# Editing a minibinder against a DUF465 protein

The target was a DUF465 domain-containing protein from Sphingomonadales: MSEHGQDLHSLFPQATDRLHDLKLNDAHFRTLADRYHALLGEITPIEDGTAPASDERLEDLKKQRLALLDQIGTLIAAEPA

The starting design was a 68-residue minibinder: SLFPSRFRREFLEPQKDLLIELTNFIFRRNGYKVLSDEELKKLIYEIVENNEFSSGTDFLEYIEEYYQ

A model of the two together, with the target as the first chain:
Amino acid sequence: MSEHGQDLHSLFPQATDRLHDLKLNDAHFRTLADRYHALLGEITPIEDGTAPASDERLEDLKKQRLALLDQIGTLIAAEPA
Amino acid sequence: SLFPSRFRREFLEPQKDLLIELTNFIFRRNGYKVLSDEELKKLIYEIVENNEFSSGTDFLEYIEEYYQ
Repeated sequence: MSEHGQDLHSLFPQATDRLHDLKLNDAHFRTLADRYHALLGEITPIEDGTAPASDERLEDLKKQRLALLDQIGTLIAAEPA
Repeated sequence: SLFPSRFRREFLEPQKDLLIELTNFIFRRNGYKVLSDEELKKLIYEIVENNEFSSGTDFLEYIEEYYQ
């Protein structure tokens, strides 16, 4: 179902137009966004207690999430030419 | 640079909650006292004010090295 507070529009609320533009025009962004949403699909059940995972695994998934957010944030901040 | 850029602060703000969670994981696995969210937030902002980081990952690598 939809992700509350964790999706890209929730994290970057003042970048709604920029996110829309990137989705339409930037293949690298679409790859990163797909990976980000897949990671949330793995993390959320662990945090909800419906899927088992070690603390080490959860930490690793969250590190991967951070790396994706770094890359996405850079694309958001860069102005199109 | 002696002054952190507005870009760096604005870039880090969206990731603040995730950075708090990851710092907490590092503290737990290395045996440090687990801090409240407010204590962690204060610590993170102090570290960011006194260091130059290019990304959230760069910040986390500093935490891993300093608190191991």

The site was mostly helical. Along it, the target's hydrophobic L58, L66 and L69 lay among the charged D55, E59, K62, K63, R65 and D70, with G73 and A77 at one end. The binder faced it with helices 1, 2 and 4 and nearby loops.

All structures and changes in binding here were predicted by computation, not measured. Each mutant was compared with the baseline, the best design up to that point.

## Helix 2 and the loop before it

The first edit was I26Y in binder helix 2, where isoleucine only grazed the target's E59. Predicted affinity was essentially unchanged, and the edit was not kept. Tyrosine also just brushed E59, suggesting a position at the margin of the interface.

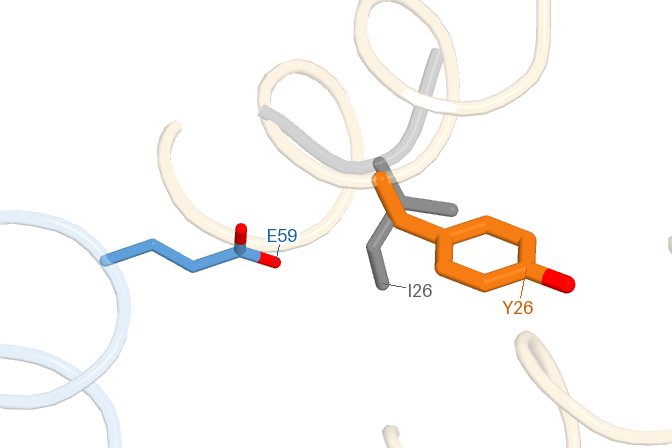
I26Y beside target E59, with the old side chain gray, the new one orange and the target blue. These views use one predicted model apiece and draw its polar contacts as dashes; the description keeps to bonds found in a majority of the models.

R29S replaced a helix 2 arginine that lay against target E59 and formed a salt bridge with it, close to the like-charged K63. The calculation disfavored it. Serine made no lasting contact, and binder F25 lost touch with target L58. Arginine's attraction to E59 probably outweighed any repulsion from K63.

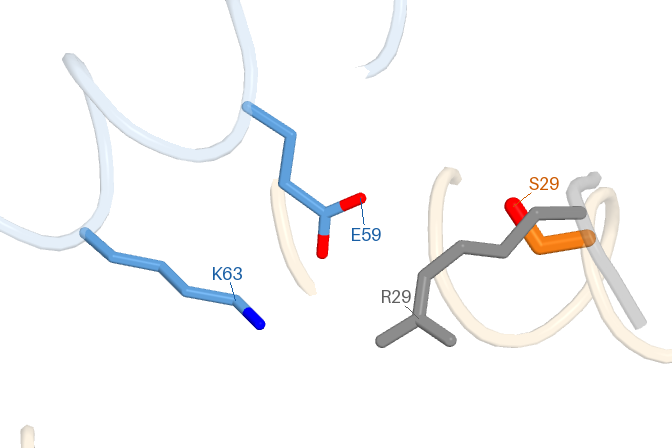
R29S with target E59 and K63.

L18I changed a helix 2 leucine nestled against target K62, R65 and L66. Predicted affinity decreased. Isoleucine kept K62 and R65 but lost L66, and contacts shifted farther along the helix. Branching closer to the backbone may have denied it leucine's reach.

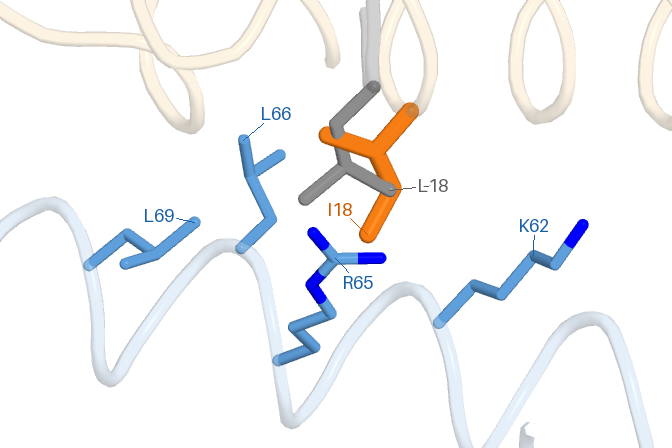
L18I with target K62, R65, L66 and L69.

One turn along, L22S replaced a leucine that sat against target K62, K63 and L66. This mutant was strongly disfavored by the calculation. No reliable bound structure emerged. Serine was probably too small and polar to cover L66 and the hydrocarbon stems of the lysines.

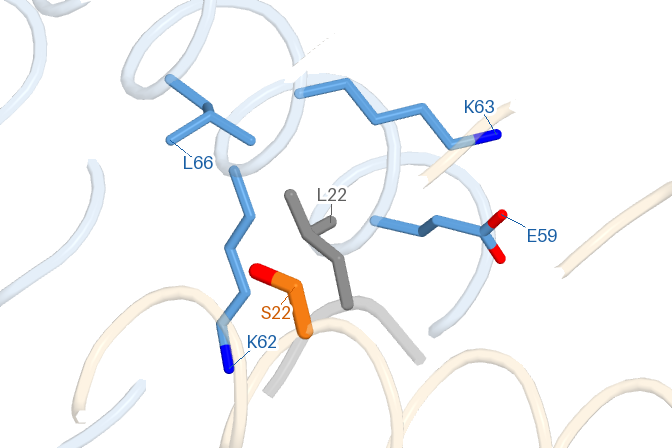
L22S with target E59, K62, K63 and L66.

Q15R and L18P came together. The binder's loop residue Q15 had touched target L66 and L69 and hydrogen-bonded to D70, while L18 had rested on K62, R65 and L66. Predicted affinity decreased sharply. Arginine formed a salt bridge with D70, but proline only skimmed the target. Lost packing and proline's tendency to disrupt helices were plausible causes, though neither edit was tested alone.

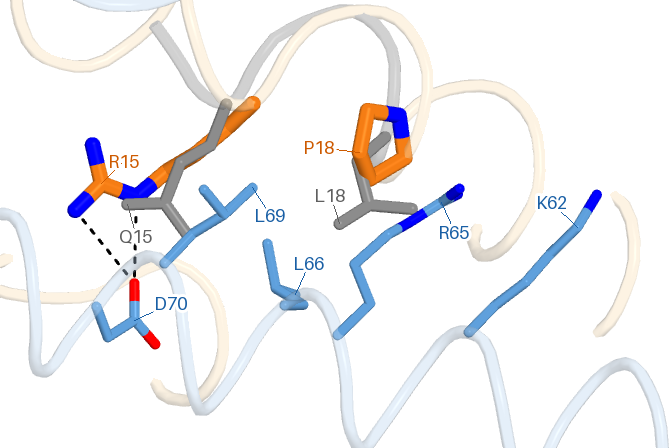
Q15R and L18P with target K62, R65, L66, L69 and D70.

## Around the target's L66 and D70

In binder helix 4, T57P replaced a threonine that hydrogen-bonded to target D70 through both backbone and side chain. The result was a decrease in predicted affinity. Proline lay against target L66, A67 and D70 but made no hydrogen bond. It has neither a backbone NH nor a hydroxyl to offer the carboxylate, which likely explained the loss.

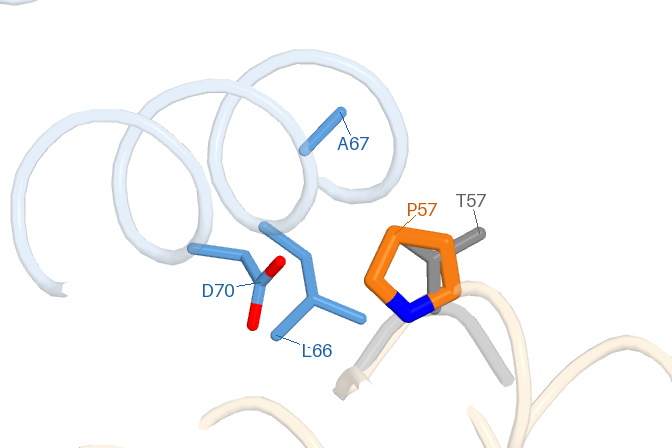
T57P with target L66, A67 and D70.

The next mutant combined Q15L with G56V. Binder Q15 had contacted target L66, L69 and D70, and G56, at the start of helix 4, had made a backbone hydrogen bond to D70. The calculation heavily disfavored the pair. Leucine touched only L69, while valine kept the backbone bond and pressed against L66 and D70. Binder L18 lost target K62 and R65, so added bulk at position 56 may have shifted the binder, although the edits' effects could not be separated.

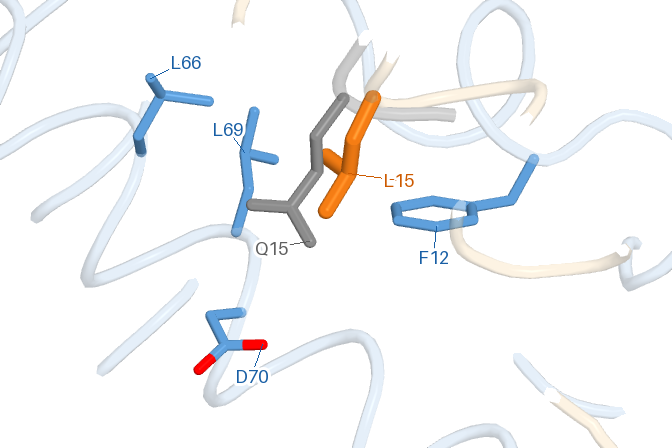
Q15L with target F12, L66, L69 and D70.

L22Q put glutamine in place of the helix 2 leucine lying on target K62, K63 and L66. Predicted affinity decreased steeply, and the binder could not be placed with confidence. Since a longer polar residue fared as serine had, the position probably needed hydrophobic character as well as length.

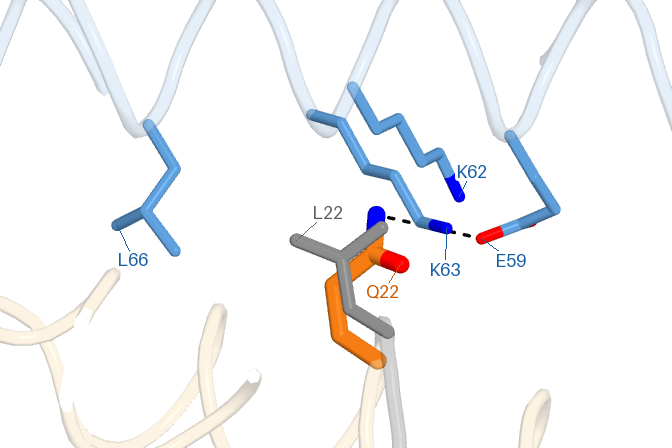
L22Q with target E59, K62, K63 and L66.

F7Y and G56K altered a helix 1 phenylalanine touching target A77 and the glycine bonded to target D70. Together they were strongly disfavored by the calculation. Tyrosine held no steady contact, whereas lysine kept the backbone bond, leaned on L66 and added a salt bridge to D70. Binder L18 again lost target K62 and R65, consistent with crowding at position 56, but F7Y may have contributed too.

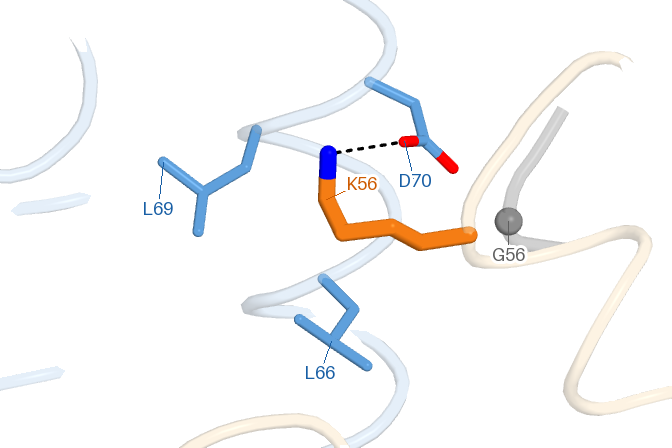
G56K with target L66, L69 and D70.

Q15S shortened the loop glutamine that touched target L66 and L69 and hydrogen-bonded to D70. Predicted affinity increased, and this mutant became the baseline. Serine scarcely reached L66 and L69 and made no bond to D70, so the contacts did not explain the gain.

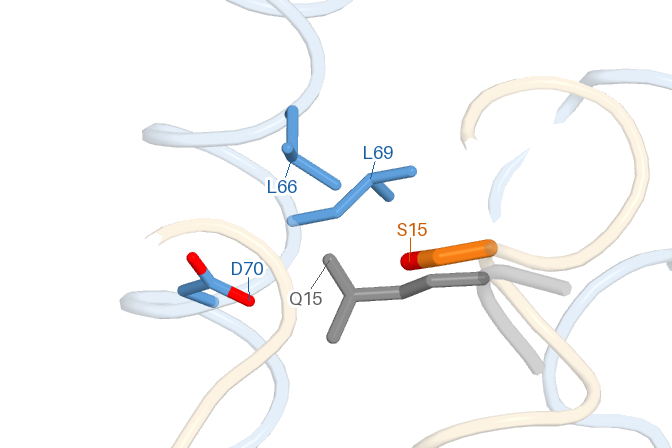
Q15S with target L66, L69 and D70.

## Facing the target's K62 and K63

E21L replaced a helix 2 glutamate that formed a salt bridge with target K62 while sitting near the like-charged E47. A large decrease in predicted affinity followed, with no dependable model of the complex. Pairing with K62 apparently mattered more than relieving repulsion from E47.

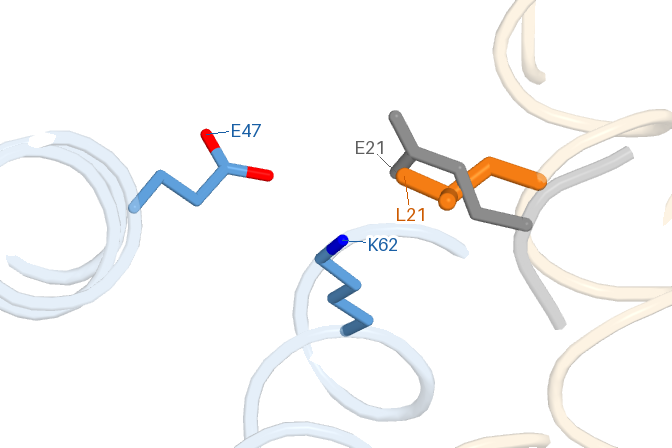
E21L laid onto the earlier design's pose, with target E47 and K62.

L22F was paired with R29Q, changing the leucine on target K62, K63 and L66 and the arginine bridged to target E59. The calculation strongly disfavored this mutant and gave it no convincing placement. The ring may have been too bulky, and neutral glutamine could not form a salt bridge, but the share of each was unknown.

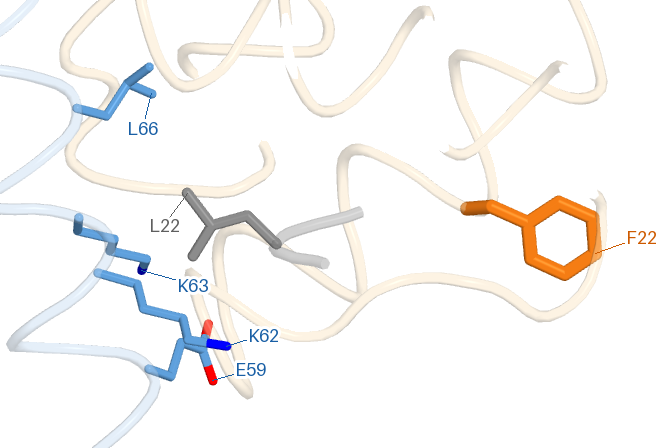
L22F laid onto the earlier design's pose, with target E59, K62, K63 and L66.

F11L and L22A trimmed a helix 1 phenylalanine, which touched target A77 in this baseline, and the same leucine over K62, K63 and L66. Predicted affinity decreased greatly, and the bound arrangement was uncertain. Alanine plausibly left a gap, in keeping with the other losses at position 22, though F11L could not be excluded as a cause.

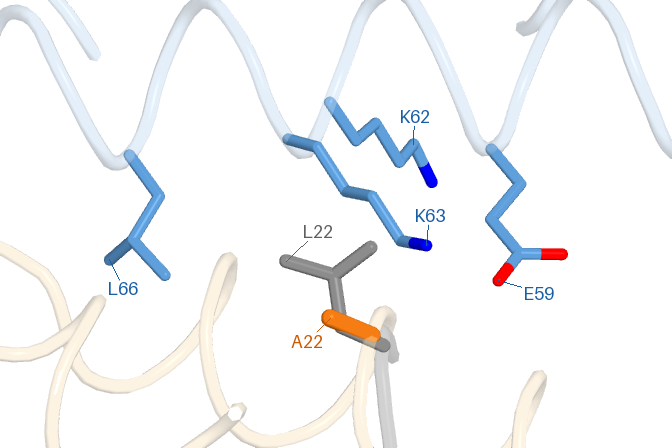
L22A laid onto the earlier design's pose, with target E59, K62, K63 and L66.

T57Y revisited the threonine whose backbone and side chain bonded to target D70. Predicted affinity stayed about level, so the baseline stood. Tyrosine gave up the side-chain bond, kept the backbone bond and settled against target K63, L66 and A67. Set beside T57P, this suggested that the backbone bond mattered more, although the new packing may have offset a loss.

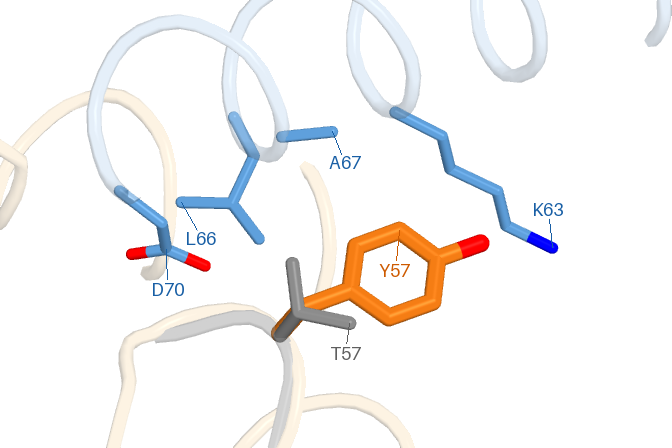
T57Y with target K63, L66, A67 and D70.

Farther along helix 4, L60N replaced a leucine resting on target K63 and L66. It was heavily disfavored by the calculation, which found no trustworthy binding geometry. Asparagine is branched like leucine but polar, and probably suited this hydrophobic patch poorly.

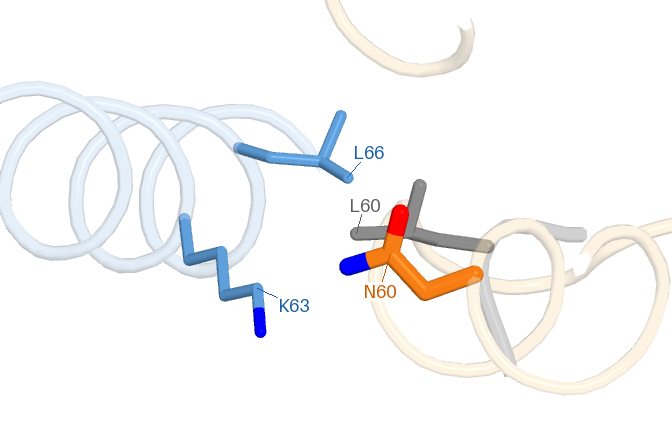
L60N laid onto the earlier design's pose, with target K63 and L66.

## The flanks of the site

F25M exchanged a helix 2 phenylalanine that lay across target D55, L58 and E59. The calculation favored the edit, and it joined Q15S in the baseline. Methionine kept L58 and E59 but no longer touched D55. A flexible chain may have fitted this acidic flank more easily than a rigid ring.

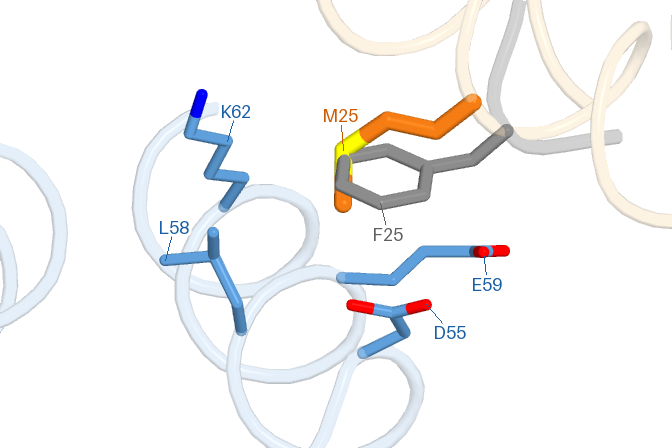
F25M with target D55, L58, E59 and K62.

E10I and K16M changed a helix 1 glutamate that touched target A77 and a helix 2 lysine with no persistent target contact. Predicted affinity increased, and both edits were kept. Isoleucine covered target G73 as well as A77, while methionine still made no steady contact. A hydrophobic side chain plausibly suited these small nonpolar residues better than glutamate, but an indirect contribution from K16M remained possible.

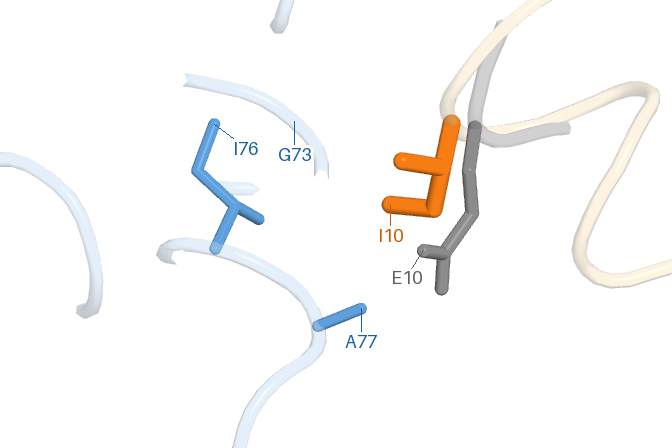
E10I with target G73, I76 and A77.

## The interface as a whole

The best design carried E10I, Q15S, K16M and F25M, and its predicted affinity was far higher than that of the start: SLFPSRFRRIFLEPSMDLLIELTNMIFRRNGYKVLSDEELKKLIYEIVENNEFSSGTDFLEYIEEYYQ

Its interface was modelled with confidence, with binder L18, L19, L22 and L60 gathered around target L66.

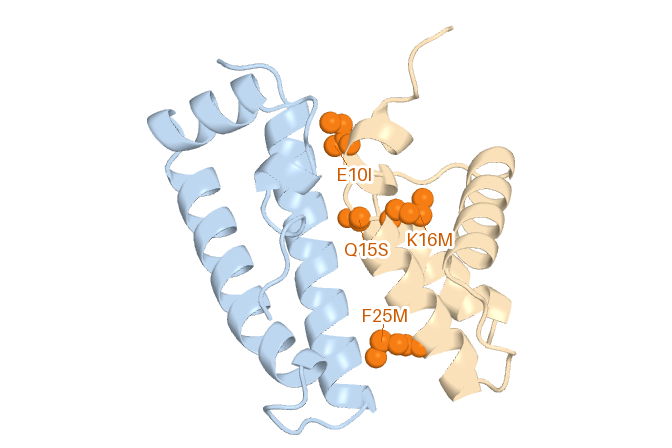
The final complex, with the target pale blue, the binder pale orange and side chains that differ from the start as orange spheres.

Against this target, the predictions favored leucines at binder positions 18, 22 and 60, covering target L66 and the stems of the neighboring basic residues. They also favored complementary charges, with binder E21 opposite target K62 and binder R29 opposite target E59, and backbone NH groups at binder positions 56 and 57 facing target D70. Toward the edges they preferred serine at binder position 15, methionine at 25 and, as a pair, isoleucine at 10 with methionine at 16.

The calculation argued against polar residues at binder positions 22 and 60, isoleucine at 18, proline at 57, and removing the charge at 21 or 29. Proline at 18, a smaller or larger hydrophobic residue at 22 and bulk at 56 also looked worth avoiding, though that evidence came only from paired edits.